Minibinder variants against a YlbF family regulator

The binder covered a helical surface on a YlbF family regulator from Brevibacteriaceae, where two stretches of the target presented alanines and larger hydrophobic side chains among charged and polar ones. Every structure here was a prediction, and every binding outcome was inferred from those models rather than measured.

Target sequence: MTEIVTPDQVINELEQVRNDAARGPRELEKAERAYLVAKRQFDREYALAYKRADGPVEDRKQQSTIDADSFAQAMDDAQIILNYVKAHSRSLDSQQSNLQTQAKLVEITYKLAGVGQR

Starting binder, 71 residues: SSESIIAILFLLMVTLIAFLGFSEEEIDEVVELIANGEPSPDTIEEFEDLDPETLKLIRKISKNIRKAMKQ

Here is the predicted structure of the unmutated complex.
């Protein structure tokens, strides 16, 4: 390999990872809100089904579970999406911390070598 | 209600594909295709590069939207 990794190349790569990591909190908030919406709708549909049902309490609970099942499944899918986004966000946070340290070291090295002072 | 579950499922679809990096215009196109009963999401070109687990979730949500809309 005859190519030399330049400080500009390292800085560009670190800026791209930094920008990707900054996106994570926004996407996490969106996934959390979607989960909360799905949960509140499930709770509402369960409660409505319970008010409609007749008979002993246990029978009413079972009927409510049946009637709200599609909303329970949607809430489960929203949780799966949220978990996926959380896992991605944690990976980006670790990369950002490591890259911020590396970017600082590159900056210090750059200044000590007298290259690209600005 | 049937309208409530449809709204929730579209919210989940939009949330997922936005996270995957789809633009707002691409998201609107996917939503319109599903809402209008157009071809399955399996034929959407932008989905070809997705991993199998993610595509499986997209297919599940799309199927459930279409099922709910037929009621």
């Amino acid at each position: 390999m005859t190519e030399i990794v330049t400080p500009d190349q390292v800085i560009n790569e670190l800026e791209q990872v930094r920008n990707d990591a900054a996106r994570g909190p926004r996407e996490l908030e969106k996934a959390e809100r979607a989960y909360l919406v799905a949960k509140r709708q499930f709770d509402r549909e369960y409660a409505l089904a319970y008010k409609r049902a007749d008979g002993p309490v246990e029978d009413r609970k079972q009927q409510s579970t049946i009637d709200a099942d599609s909303f329970a499944q949607a809430m489960d899918d929203a949780q799966i999406i949220l978990n996926y986004v959380k896992a991605h966000s944690r990976s980006l946070d670790s990369q950002q911390s490591n890259l911020q340290t590396q970017a600082k070291l590159v900056e210090i090295t750059y200044k000590l070598a007298g290259v690209g002072q600005r | 209600s049937s309208e409530s579950i449809i709204a929730i499922l579209f919210l989940l679809m939009v949330t997922l594909i936005a996270f995957l990096g789809f633009s707002e215009e691409e998201i609107d196109e996917v939503v319109e295709l599903i809402a209008n009963g157009e071809p399955s999401p399996d034929t959407i070109e932008e989905f070809e590069d997705l991993d199998p687990e993610t595509l499986k979730l997209i297919r599940k949500i799309s199927k459930n939207i279409r099922k709910a809309m037929k009621q």

At the start, the binder's N-terminal loop lay by target E45, S70 and F71. Its helix 1 ran from target A38 and Q41 to R23 and H88, and its helix 3 met target D77, I80 and I81. Each variant was made from, and compared with, the best design so far, called the template. All mutations were in the binder.

1. I8V/L57I. I8 in helix 1 had rested on target A38 and Q41, and L57 in helix 3 on target I80 and I81. Computed binding went up, and this variant became the template. V8 kept both partners, while I57 kept only I80. The contacts did not explain the gain, and neither mutation could be credited alone.

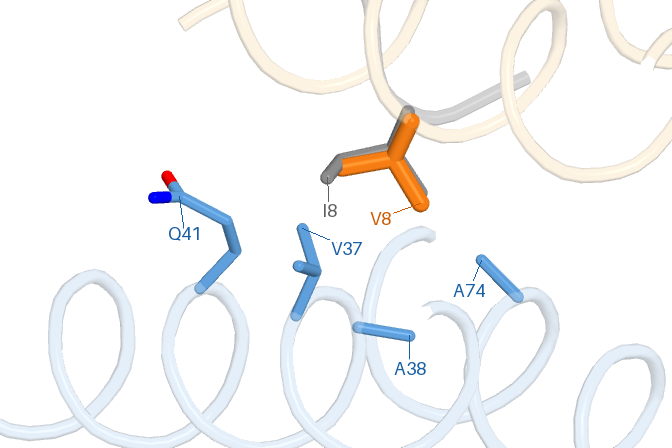
I8V beside target V37, A38, Q41 and A74, with the old side chain gray, the new one orange and target residues blue. These views use one predicted model apiece and draw its polar contacts as dashes; the discussion ignores those that don't recur across predictions.

2. L12F/I61L. In the template, L12 of helix 1 sat against target A74, D77 and A78, while I61 of helix 3 grazed target D77 and I81. Computed binding went down sharply, and the template was kept. The variant could not be placed with confidence. A phenyl ring may have been too bulky where the binder closely approached two target alanines, though I61L could have contributed.

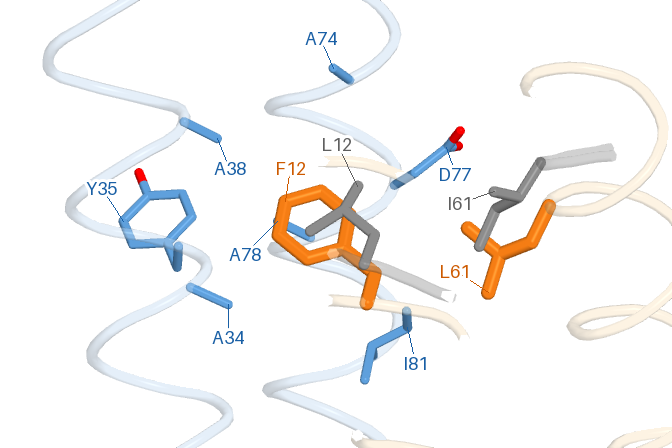
L12F/I61L among target A34, A74, D77, A78 and I81.

3. I5P/T15I/A68V. Loop residue I5 had contacted target S70 and F71, and T15 in helix 1 target A31 and A34; A68 in helix 3 had no consistent partner. The combination was computed to be favorable and became the template. P5 added target A74 to the old contacts, I15 lay on target K30 and A31, and V68 brushed target S70. Elsewhere, binder A18 gained a backbone hydrogen bond to target R23, binder F19 reached target G24, and binder K60 reached target I80, while the packing of binder S4 and V8 loosened. Isoleucine plausibly suited the alanine methyl and lysine's nonpolar stem better than threonine had, and proline may have stiffened the loop, but the effects were not separated.

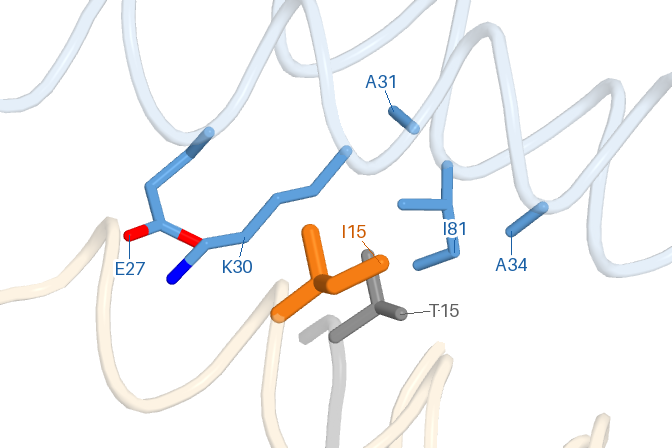
T15I with target E27, K30, A31 and A34.

4. S4E/L12V. S4 in the N-terminal loop had lightly touched target Q41 and F71, and L12 had nestled against target D77, A78 and I81. Computed binding fell steeply, and neither mutation was kept. No reliable binding mode emerged. The shorter valine may have left a gap in the middle of the interface, while glutamate added charge at its edge.

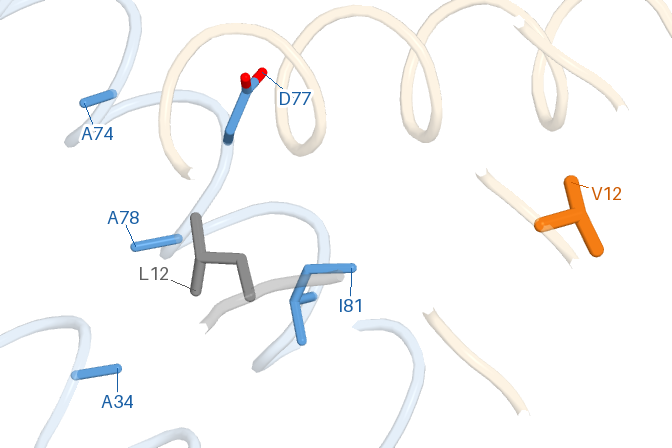
L12V, overlaid on the template pose, with target A74, D77, A78 and I81.

5. S4E/E25D. S4 had skimmed target Q41 and F71, whereas E25 in helix 2 had made no lasting target contact. The pair was computed to be strongly unfavorable and was dropped. The binder's placement was uncertain. Because E25D was a conservative change off the interface, S4E seemed the likelier cause, perhaps through repulsion from target E45.

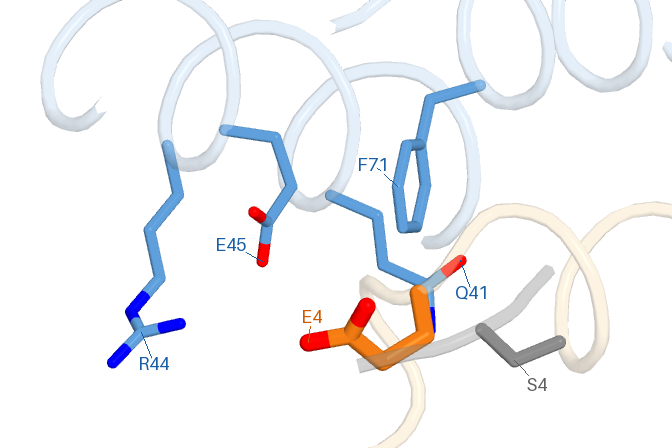
S4E on the template pose, near target Q41, R44, E45 and F71.

6. S4E/I34T. The same loop mutation, beside target Q41 and F71, was joined by one at I34, a helix 2 residue without a regular target partner. Computed binding went far down, leaving the template in place. No dependable complex was predicted. Suspicion again fell on the glutamate, although a polar threonine could also have disturbed the binder's own fold.

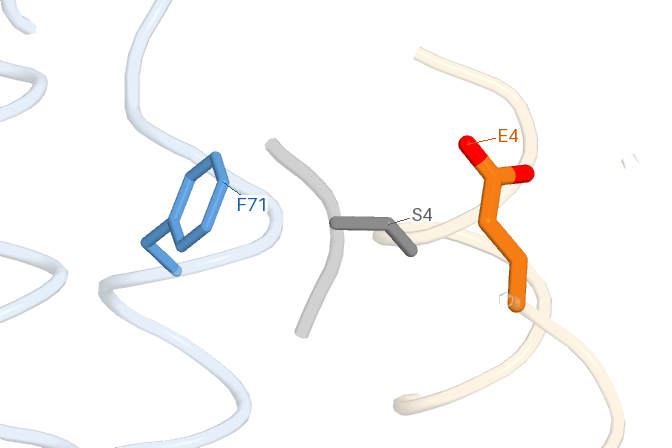
S4E next to target F71, shown on the template pose.

7. S4E/T54Q/I65V. S4 had bordered target Q41 and F71. In helix 3, T54 had both leaned on and hydrogen-bonded to target Y84, and I65 had lacked a stable target contact. The set was computed to be highly unfavorable and was discarded. With no trustworthy pose, a lost bond to Y84 remained a guess; S4E might have sufficed.

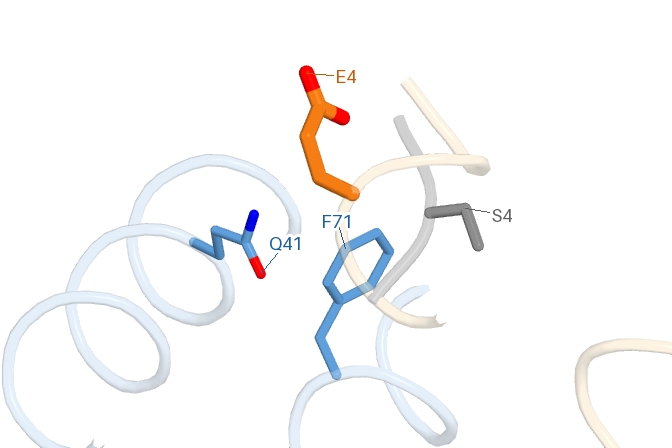
S4E with target Q41 and F71, superimposed on the template pose.

8. L16I/F19W. Both sites lay in helix 1. L16 had touched target I81 and Y84, and F19 had sat among target G24, E27, Y84, V85 and H88, its backbone hydrogen-bonded to target R23. Computed binding dropped heavily, so the template stood. The new contacts could not be established. Tryptophan may have overfilled the space around phenylalanine, or the β-branched isoleucine may have fitted less well than leucine.

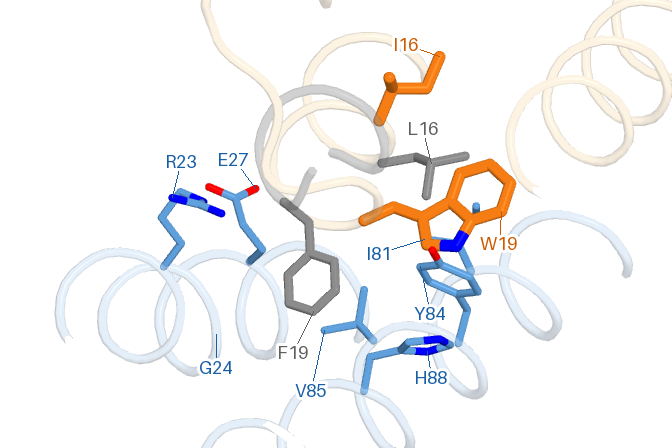
L16I/F19W on the template pose, among target R23, E27, I81, Y84, V85 and H88.

9. V8S/T54K. V8 had made glancing contact with target A34, V37, A38 and Q41, and T54 had held its hydrogen bond and packing with target Y84. This variant was computed to be very unfavorable and was set aside. It had no well-defined position on the target. Serine would have brought a hydroxyl to a mostly nonpolar patch, and a long, charged lysine probably could not copy threonine's short-range bond.

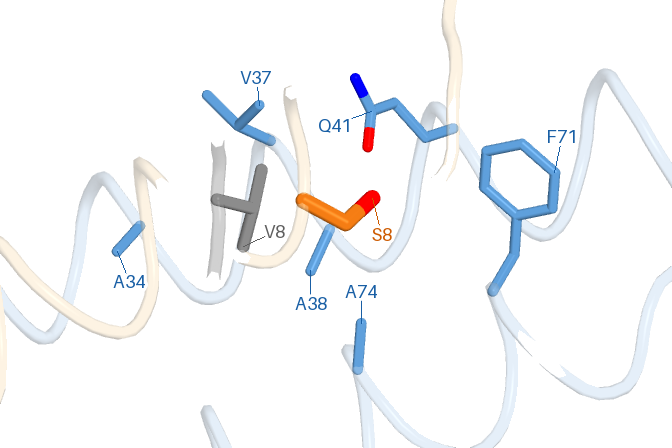
V8S facing target A34, V37, A38 and Q41 in the template pose.

10. L12F/L20M. L12 had pressed against target D77, A78 and I81, while L20, at the end of helix 1, had only just reached target R23 and Y84. Computed binding went down by a wide margin, and the template was retained. The prediction gave no secure pose. This second failure involving F12, with a different companion, suggested limited room there, without isolating the cause.

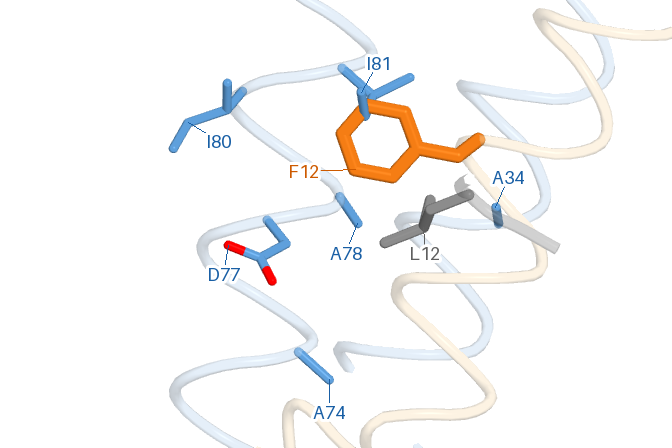
L12F laid onto the template pose, by target A74, D77, A78 and I81.

11. L9E/L16I. These helix 1 leucines had covered target A74 (L9) and target I81 and Y84 (L16). Replacing them was computed to be strongly unfavorable, and both stayed in the template. The modelled complex was unreliable. Glutamate would have put a negative charge against alanine and near target D77, but L16I had also appeared in variant 8, so either could have been responsible.

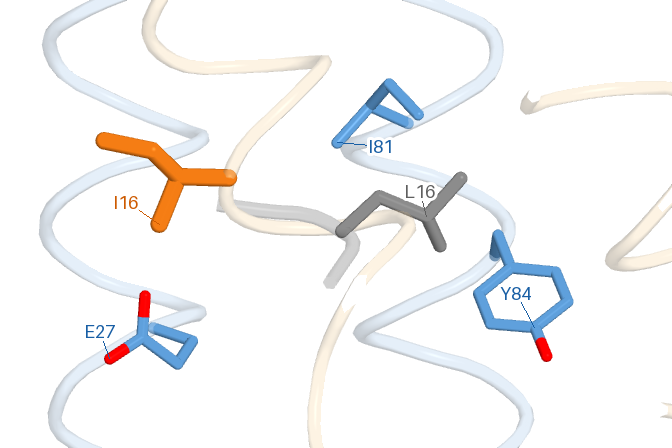
L16I with target E27, I81 and Y84, using the template pose.

12. L9V/E53Q. L9 had lain on target A74, and E53 in helix 3 had been in marginal contact with target Y84 and H88. Computed binding fell a long way, and the variant was not carried forward. Its docking was uncertain. Valine may have been too short to reach A74, and it favors helices less than leucine; losing the E53 charge could also have mattered.

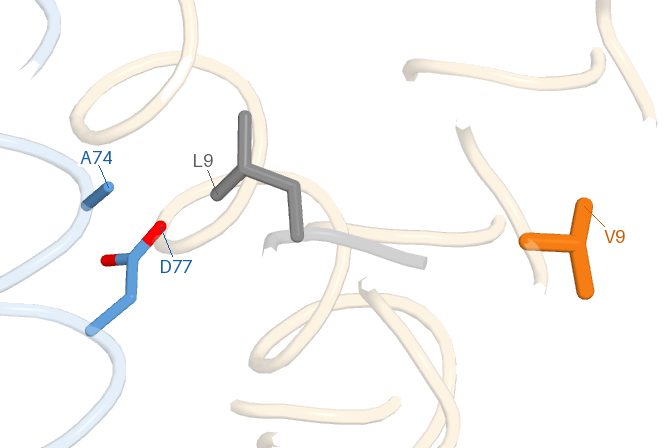
L9V near target A74 and D77, placed on the template pose.

13. P5G/G21P. P5 had contacted target S70, F71 and A74, and G21, in the loop after helix 1, had grazed target R23. The exchange was computed to be highly unfavorable, and the template remained. No convincing arrangement was found. Glycine removed the side chain at position 5, and proline at 21 may have prevented a turn that glycine allowed.

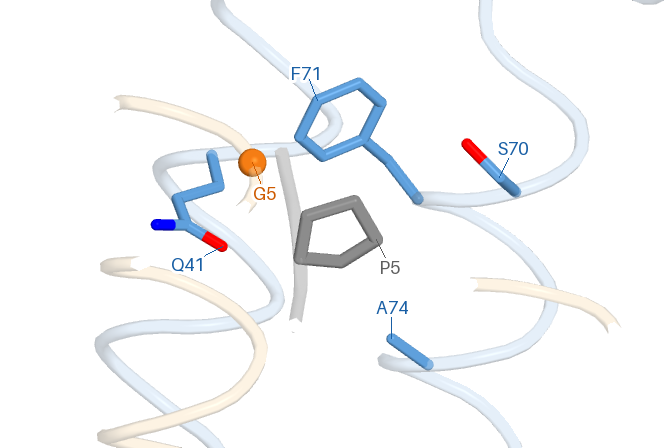
P5G overlaid on the template pose, with target S70, F71 and A74.

14. E3Q/G21Q/K60N. In the loops, E3 had brushed target Q41, R44, E45 and F71, and G21 target R23. K60 in helix 3 had formed a salt bridge with target D77 and lain along target I80. Computed binding went down greatly, and none of the mutations was adopted. The pose was unresolved. A short, neutral asparagine could not supply the salt bridge, a plausible cause, though losing the loop glycine was another.

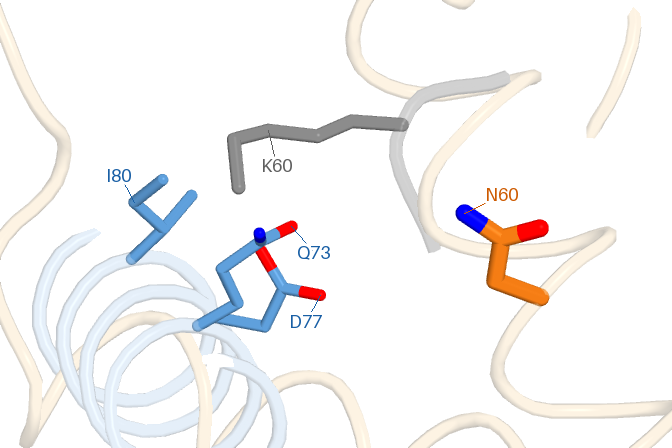
K60N opposite target Q73, D77 and I80 on the template pose.

15. S4E/P5I. S4 had been at the fringe of target Q41 and F71, and P5 had rested on target S70, F71 and A74. Together the mutations were computed to be very unfavorable and were rejected. The binder again lacked a reliable placement. Earlier templates had tolerated I5, whereas every variant with S4E had fared badly, which pointed toward the glutamate.

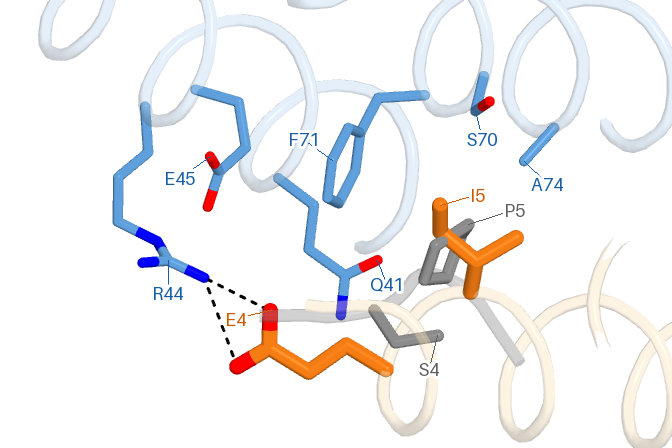
S4E/P5I beside target Q41, E45, S70, F71 and A74.

16. E3Q/L9M. E3 had loosely approached target Q41, R44, E45 and F71, and L9 had met target A74. Computed binding went down, and the template was unchanged. Q3 remained in light contact with those partners except R44. M9 touched target Q73 as well as A74, but binder P5 lost its packing on A74. Methionine may have crowded the proline away, although an effect of E3Q was not excluded.

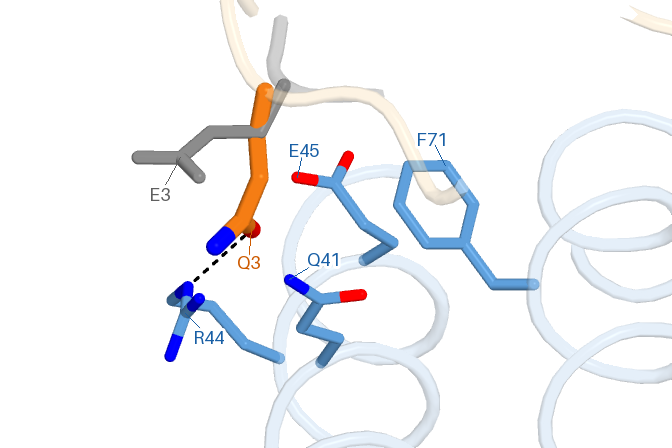
E3Q with target Q41, R44, E45 and F71.

17. P5V/N64Y. P5 had sat against target S70, F71 and A74, and N64 in helix 3 had hydrogen-bonded to target D77. Computed binding dropped sharply, and the template was kept. The model was too uncertain to assign contacts. Tyrosine was probably too large to reproduce asparagine's bond, and valine may have loosened the loop.

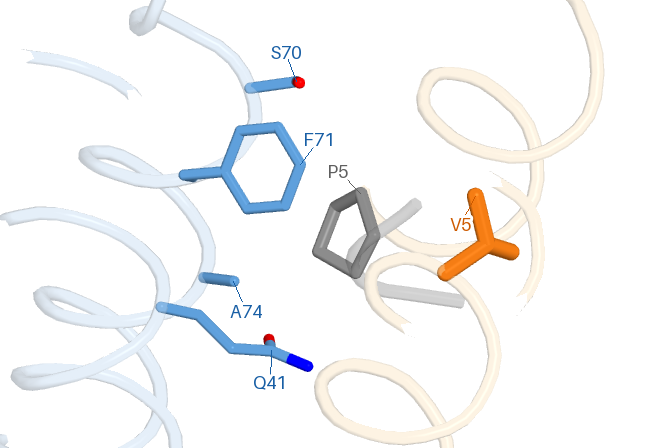
P5V on the template pose, near target S70, F71 and A74.

The best design overall was variant 3, which carried I5P/I8V/T15I/L57I/A68V relative to the start. Its computed binding was higher than the starting binder's, and its interface was predicted with confidence.

Final sequence: SSESPIAVLFLLMVILIAFLGFSEEEIDEVVELIANGEPSPDTIEEFEDLDPETLKIIRKISKNIRKVMKQ

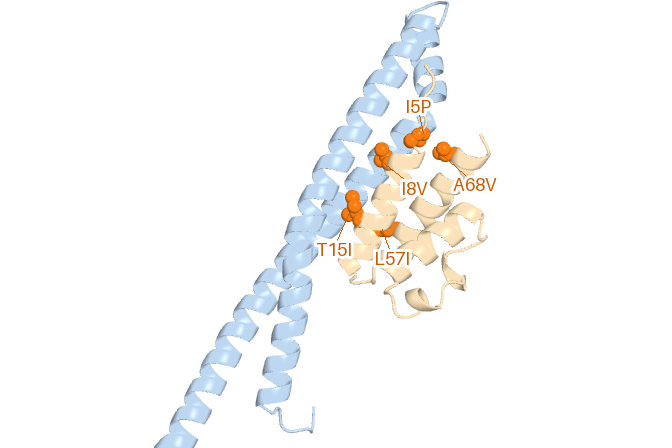
The whole final complex, with the target pale blue, the binder pale orange and side chains that differ from the start as orange spheres.

The predictions favored a hydrophobic face on binder helix 1, with aliphatic side chains over the target's alanines. In binder-to-target order, this meant L9 on A74, L11 on A34, L12 on D77, A78 and I81, I15 on K30 and A31, and L16 on I81 and Y84. At one end, the binder's F19 ring met target Y84, V85 and H88, and the backbones of A18 and F19 bonded to target R23. At the other, binder P5 covered target S70, F71 and A74.

On helix 3, the favored design mixed nonpolar and polar groups. Binder I57 and I61 covered target I80 and I81, and the small hydroxyl-bearing T54 bonded to target Y84. Binder K60 and N64 offered a positive charge and a hydrogen bond to target D77, and binder K67 paired with target D69.

The predictions most consistently disfavored variants with glutamate at binder position 4. They also disfavored those that resized L12, enlarged F19, replaced P5, L9, L16 or G21, made position 8 polar, or altered T54, K60 or N64. Since no mutation was tried alone, each of these preferences remained an inference from combinations.